Student: The target is the DNA-directed RNA polymerase sigma-70 factor from Actinomycetota.

Target sequence: MTAAHPREDDRQERFRRLAALVHEPLQRYALRRVEPADVDDIVAETLLVLWRRLDEVPADAELPWCYNVARNCVANLRRSETRRGRLIRRLAGEAPAAAGLDGARLELGPDLHGALASLRVKDREVVLLWAWEGLAPREIAIALGTSANAVSLRLSRAKRRLRAYLSHDEPGQDPTGAGQITGVSGKEAR

Starting minibinder sequence: MKKEVKEFKKLLIEYLNKDTKAALLFWSKNAYLYMAAKEAKTEEEKEAVKAKLLEGIAYLKKQLA

Every structure and outcome here is a computer prediction, with no lab measurement behind it.

The first round is Leu24Val + Tyr34Arg + Met35Ile. Is predicted binding stronger or weaker?

Tutor: Weaker. All three sit on the binder's second helix. Originally, Leu24 lightly touches a hydrophobic target patch including Leu112, Trp132 and Leu162, Tyr34 lies against target Asp111 and hydrogen-bonds to the Asp169 backbone, and Met35 rests on target Pro110. The variant cannot be placed reliably on the target, and no single mutation can be blamed.

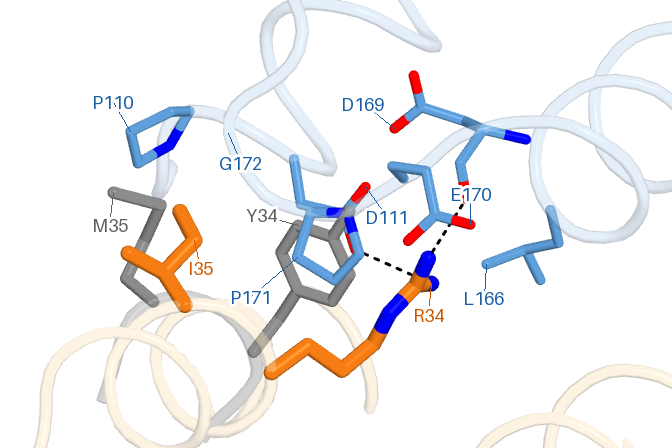
Tyr34Arg and Met35Ile near target Pro110, Asp111 and Asp169, with old side chains grey, new ones orange and target residues blue. Dashes in these pictures mark polar contacts in a single prediction; the text goes by what most predictions agree on, which may be fewer bonds.

Student: I only want variants predicted to improve binding. Does Leu24Ile qualify?

Tutor: It doesn't; predicted binding goes down, and no dependable pose emerges. Isoleucine is as greasy as leucine but branches closer to the backbone, so shape may matter beside the target's hydrophobic patch.

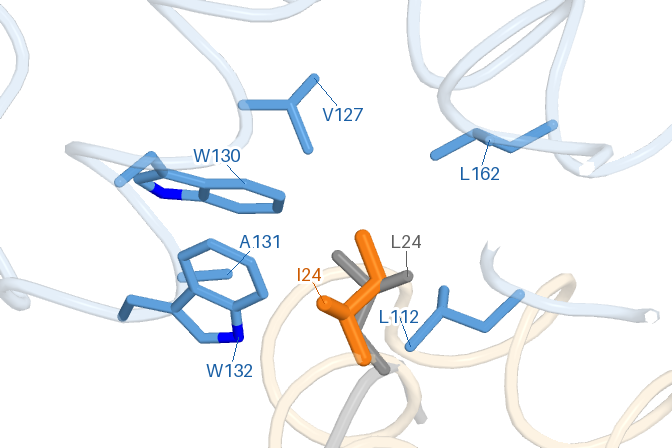
Leu24Ile among target Leu112, Val127, Trp130, Trp132 and Leu162.

Student: What does Lys21Met do to the predicted affinity?

Tutor: Lowers it. Binder Lys21, early in the second helix, lies against target Trp130 and Ala131. Methionine keeps a long, flexible chain, yet the binder's placement becomes uncertain, which suggests that lysine's charged tip contributes something.

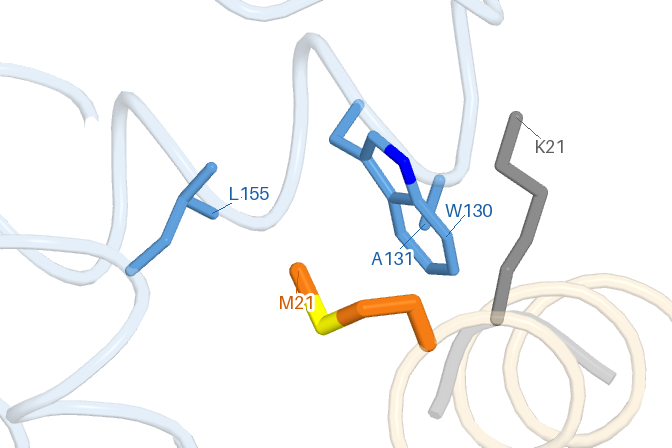
Lys21Met beside target Trp130, Ala131 and Leu155.

Student: Does Lys21Ile + Trp27Met + Tyr34Glu favour binding or disfavour it?

Tutor: Disfavours it, in the prediction, leaving no trustworthy pose. Binder Trp27, on the second helix, spans target Asp111, Leu112, Ala115 and Leu166, an area methionine probably cannot cover. Glutamate at binder position 34 could also repel target Asp111, and the lysine is lost again. Any of these might contribute.

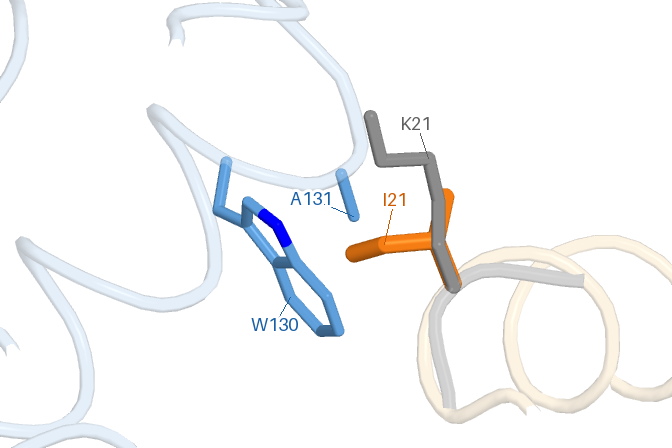
Lys21Ile beside target Trp130 and Ala131, with the variant laid onto the earlier pose.

Student: And Lys21Val alone: stronger or weaker?

Tutor: Predicted binding is weaker, again without a convincing placement. Valine is short and a poor helix former, and may not reach across target Trp130 and Ala131. Since the longer methionine also falls short, hydrophobicity alone seems insufficient here.

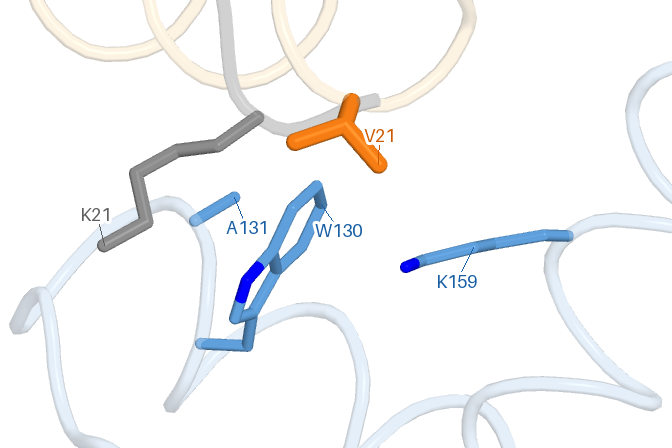
Lys21Val near target Trp130, Ala131 and Lys159.

Student: Does Ile13Lys + Thr20Ala + Leu24Ile qualify as an improvement?

Tutor: It doesn't; predicted binding is flat, so the start remains the best design so far. The pose shifts. On the binder's first helix, Ile13 touches target Arg163 and Leu166, whereas Lys13 keeps Leu166 and hydrogen-bonds to Ser167. Binder Ala20 retains threonine's contacts with target Trp130 and Lys159, and Ile24 settles against target Trp132 and Leu162. The cost of Leu24Ile apparently depends on its company.

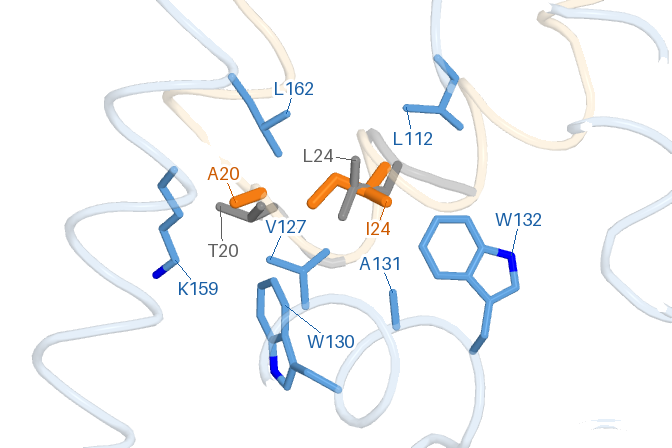
Leu24Ile and Thr20Ala near target Trp130, Trp132, Lys159 and Leu162.

Student: What does Leu25His do to affinity?

Tutor: Raises it greatly, in the prediction, and this becomes the best design so far. Binder Leu25, on the second helix, simply leans on target Trp132. Histidine keeps that contact and adds a hydrogen bond to the target's Ala131 backbone. The pose shifts: binder Trp27 reaches target Tyr165, Ser28 bonds to the backbone of target Leu108, and Ala31 moves from target Gly109 to Pro110, which binder Met35 leaves. A ring that both packs and makes a directional bond plausibly seats the helix better.

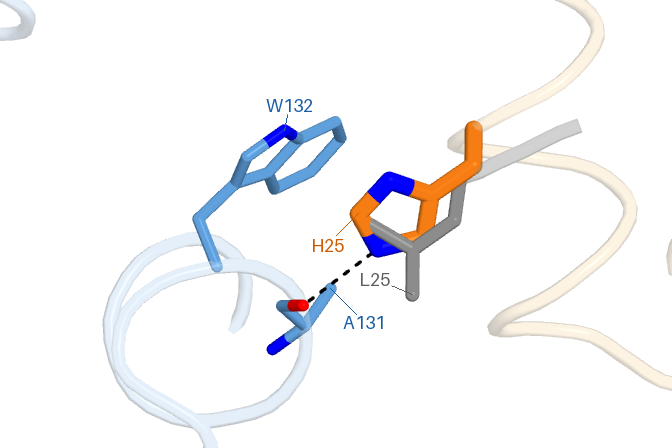
Leu25His beside target Ala131 and Trp132.

Student: With His25 carried forward, does Lys21Arg + Tyr32Phe + Tyr34Phe favour binding?

Tutor: It disfavours predicted binding. Binder Arg21 does what lysine does in the best design so far, touching target Trp130 and Ala131 and bonding to the Trp130 backbone. Further along the helix, binder positions 32 to 34 lose their backbone hydrogen bonds to target Asp111. Phe32 has no steady contact, and Phe34 keeps target Asp111 but loses tyrosine's contact with Pro110 and bond to Arg105. Those losses may explain the drop.

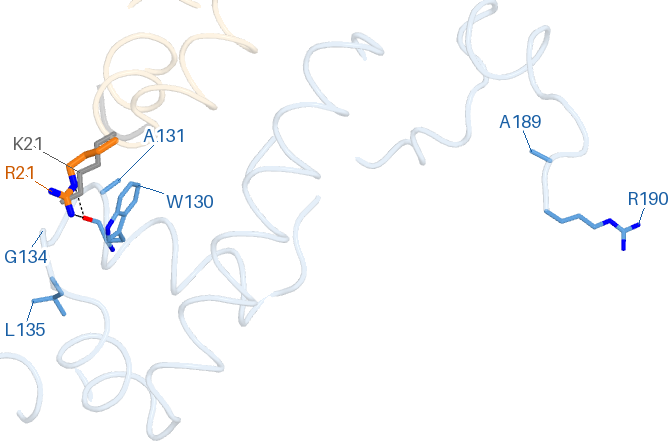
Lys21Arg near target Trp130, Ala131 and Leu135.

Student: Is binding stronger or weaker with just Tyr34Phe?

Tutor: Weaker, as modelled. The ring still meets target Asp111, but without a hydroxyl it loses the bond to Arg105. The pose shifts, and the binder's backbone bonds to target Asp111 disappear, although binder Trp27 now bonds to that aspartate. In this setting, the hydroxyl seems to help hold the helix in place.

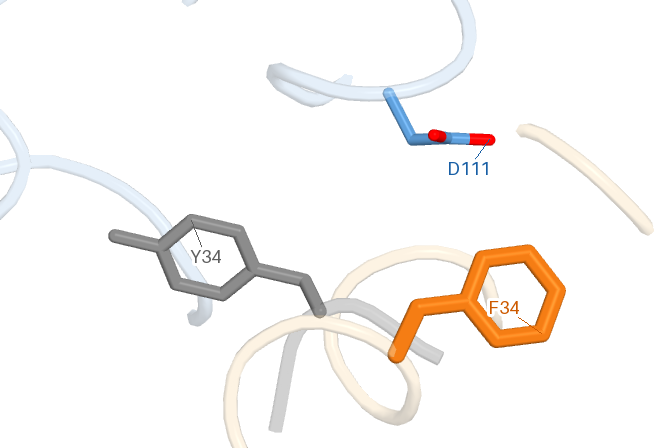
Tyr34Phe beside target Asp111, with the old binder laid onto the new pose.

Student: Would Lys9Arg earn a place among variants that improve binding?

Tutor: No; expected binding goes down. Binder Lys9, on the first helix, touches target Leu166 and Asp169 and bonds to the latter's backbone. Arginine instead bonds to the target's Leu166 backbone and forms a salt bridge with Asp111. The binder shifts and loses its backbone bonds to that aspartate, so the salt bridge may cost more than it returns.

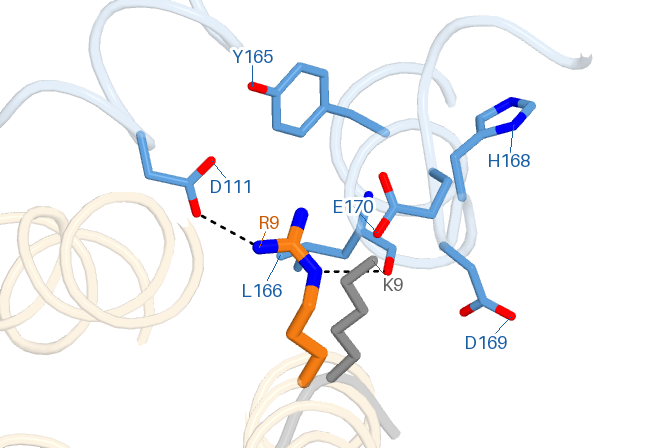
Lys9Arg near target Asp111, Leu166 and Asp169.

Student: How does Ala31Gly affect affinity?

Tutor: Not meaningfully; predicted affinity holds steady, and the mutation is not kept. Removing this methyl group from the second helix ends its contact with target Pro110, and glycine only grazes Asp111. In the shifted pose, target Asp111 trades its bonds to the binder's backbone for one to binder Trp27, perhaps an even exchange.

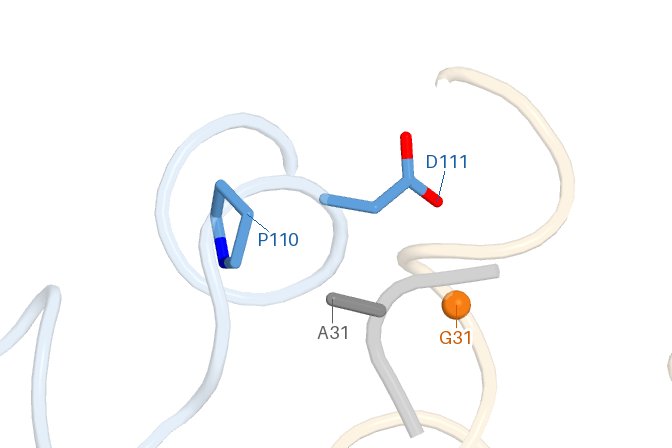
Ala31Gly beside target Pro110 and Asp111.

Student: Does Lys9Arg + Ile13Thr + Ser28Ala favour binding or disfavour it?

Tutor: Strongly disfavours it, by prediction. Binder Arg9 again pairs with target Asp111 in a shifted pose. The smaller Thr13 hardly reaches target Arg163 and Leu166, and Ala28 lacks serine's bond to the backbone of target Leu108. The drop exceeds that of Lys9Arg alone, suggesting that the lost packing, the lost bond or both matter.

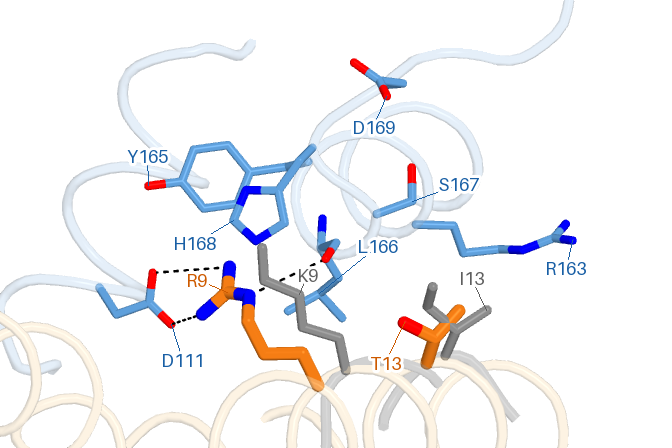
Lys9Arg and Ile13Thr near target Asp111, Arg163 and Leu166.

Student: Stronger or weaker for Leu12Trp + Thr20Tyr + Lys21Gln?

Tutor: Predicted binding is far weaker, with no reliable placement. In the best design so far, binder Leu12 meets target Leu166 from the first helix, and Thr20 sits against target Trp130 and Lys159. Big aromatic rings might crowd both spots, while glutamine removes the charge of binder Lys21. Their effects cannot be separated.

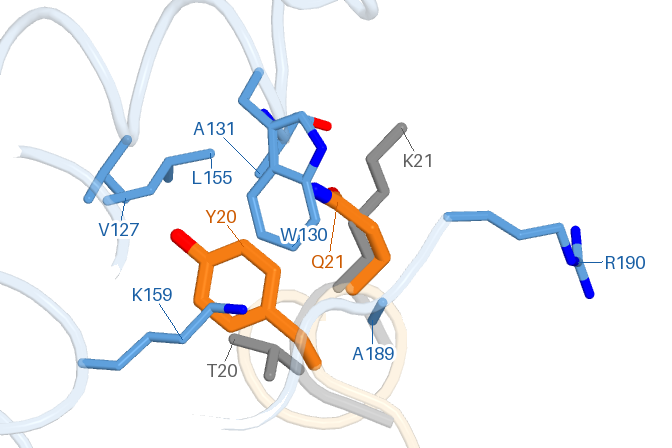
Thr20Tyr and Lys21Gln near target Trp130, Ala131 and Lys159, with the variant laid onto the earlier pose.

Student: Does Lys38Leu make the cut?

Tutor: It doesn't; predicted binding falls sharply. Binder Lys38, further down the second helix, forms a salt bridge with target Asp174. Leucine offers no charge in its place, and the pose becomes uncertain. That pairing may matter despite lying outside the main patch.

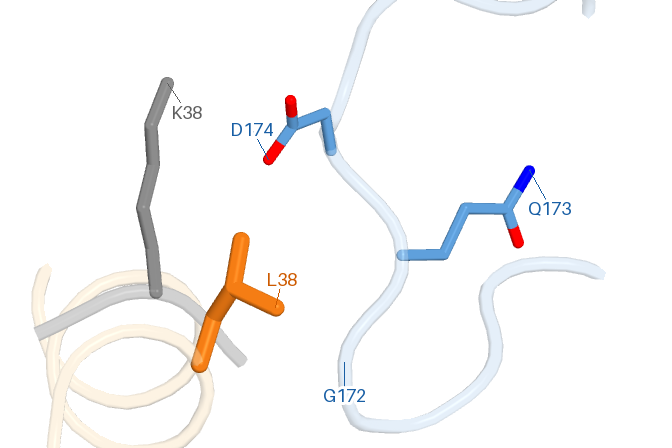
Lys38Leu near target Gly172, Gln173 and Asp174, with the variant laid onto the earlier pose.

Student: What does Lys9Asn + Thr20Phe + His25Met do to the modelled affinity?

Tutor: Lowers it a great deal. Binder Asn9 loses target Asp169 and only brushes Leu166, while Phe20 adds a contact with target Leu162. Binder Met25 touches target Ala131 and Trp132 without histidine's hydrogen bond, and Ser28 loses its bond as the pose shifts. Extra greasy contact seems a poor substitute for those polar links.

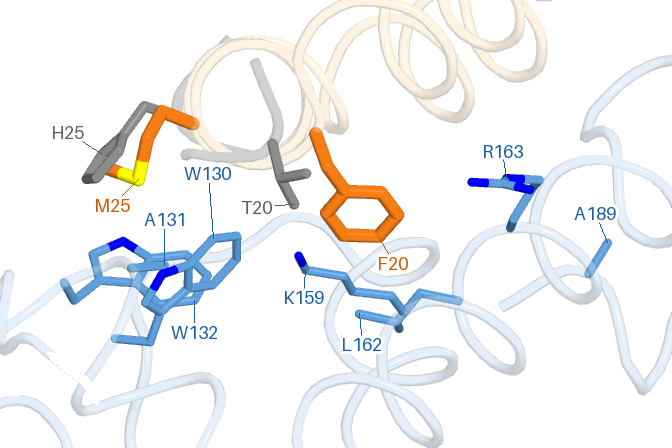
Thr20Phe and His25Met near target Trp130, Ala131, Trp132 and Leu162.

Student: Is binding favoured or disfavoured by Leu16Phe + Asn17Met + Lys18Tyr?

Tutor: Heavily disfavoured, as computed. These end the binder's first helix. Where Leu16 only skims the target, Phe16 presses on target Lys159, Leu162, Arg163 and Leu166. Binder Met17 touches target Arg163 but loses asparagine's hydrogen bond to it, and position 18 makes no lasting contact either way. The pose shifts and binder Ser28 loses its bond again, so added bulk may unseat the binder, though no mutation is isolated.

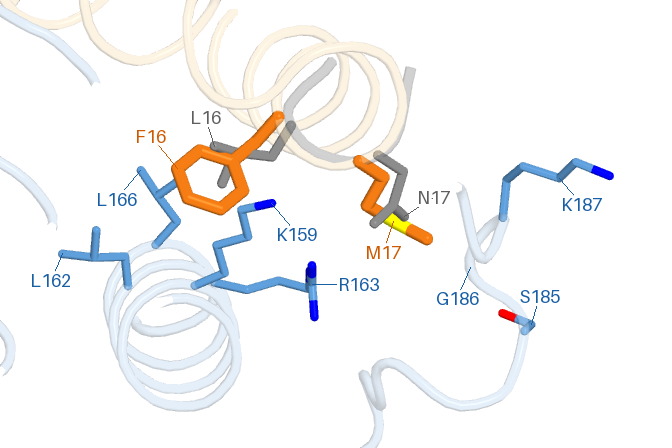
Leu16Phe and Asn17Met near target Lys159, Leu162, Arg163 and Leu166.

Student: Which word fits Lys9Arg + Ala31Gly + Tyr34Phe: stronger or weaker?

Tutor: Stronger, in the prediction, making this the best design so far. Binder Arg9 bonds to the backbone of target Leu166, without the Asp111 salt bridge it forms alone. Binder Gly31 just grazes target Asp111, and Phe34 leaves target Arg105, Pro110 and Asp111 for the hydrophobic Leu166. Binder Leu16 also closes onto target Leu162 and Arg163.

Individually, two of these mutations hurt and one is neutral, so the gain depends on combining them. Binder Trp27 bonds to target Asp111, but it does so with each single mutation too. Phenylalanine finding a greasy partner is a likelier explanation, though still an inference.

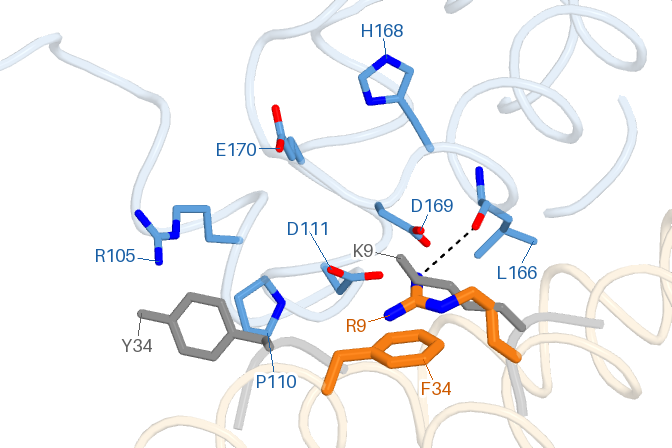
Tyr34Phe and Lys9Arg near target Arg105, Asp111, Leu166 and Asp169.

Student: Which design is best overall?

Tutor: That last one, carrying Lys9Arg + Leu25His + Ala31Gly + Tyr34Phe. Its predicted binding is far better than the start's, and its interface is modelled with confidence.

Final sequence: MKKEVKEFRKLLIEYLNKDTKAALHFWSKNGYLFMAAKEAKTEEEKEAVKAKLLEGIAYLKKQLA

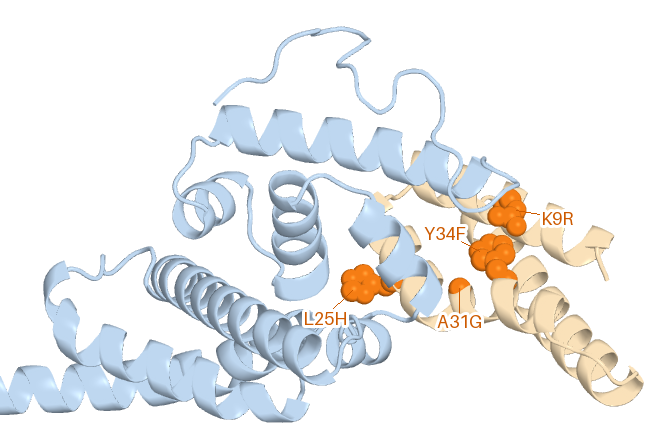
The whole final complex, with the target pale blue, the binder pale orange and side chains that differ from the start as orange spheres.

Student: So what does this target want from a binder?

Tutor: The predictions favour hydrophobic packing pinned by hydrogen bonds, often to the target's backbone. On the binder's second helix, Trp27 supplies a broad ring over target Leu112, Ala115, Leu162, Tyr165 and Leu166, and bonds to Asp111. Binder His25, the clearest single gain, joins Leu24 against target Trp132 and bonds to the Ala131 backbone. The binder's long, charged Lys21 and small, polar Ser28 bond to the backbones of target Trp130 and Leu108, respectively, while its compact Thr20 fits against target Trp130 and Lys159.

On the first helix, the predictions favour aliphatic Leu12, Ile13 and Leu16 along the target's stretch from Leu162 to Ser167, with binder Asn17 bonding to target Arg163. Binder Arg9 and Phe34 gather around target Leu166, but help only in the combination that includes Gly31.

On the binder, the predictions argue against hydrophobic replacements for Lys21 or Lys38, and against isoleucine alone at 24. More tentatively, since these changes come in groups, they favour avoiding bulky aromatics at 12, 16 and 20, smaller side chains at 13 and 27, and the loss of hydrogen-bonding groups at 17, 25 and 28.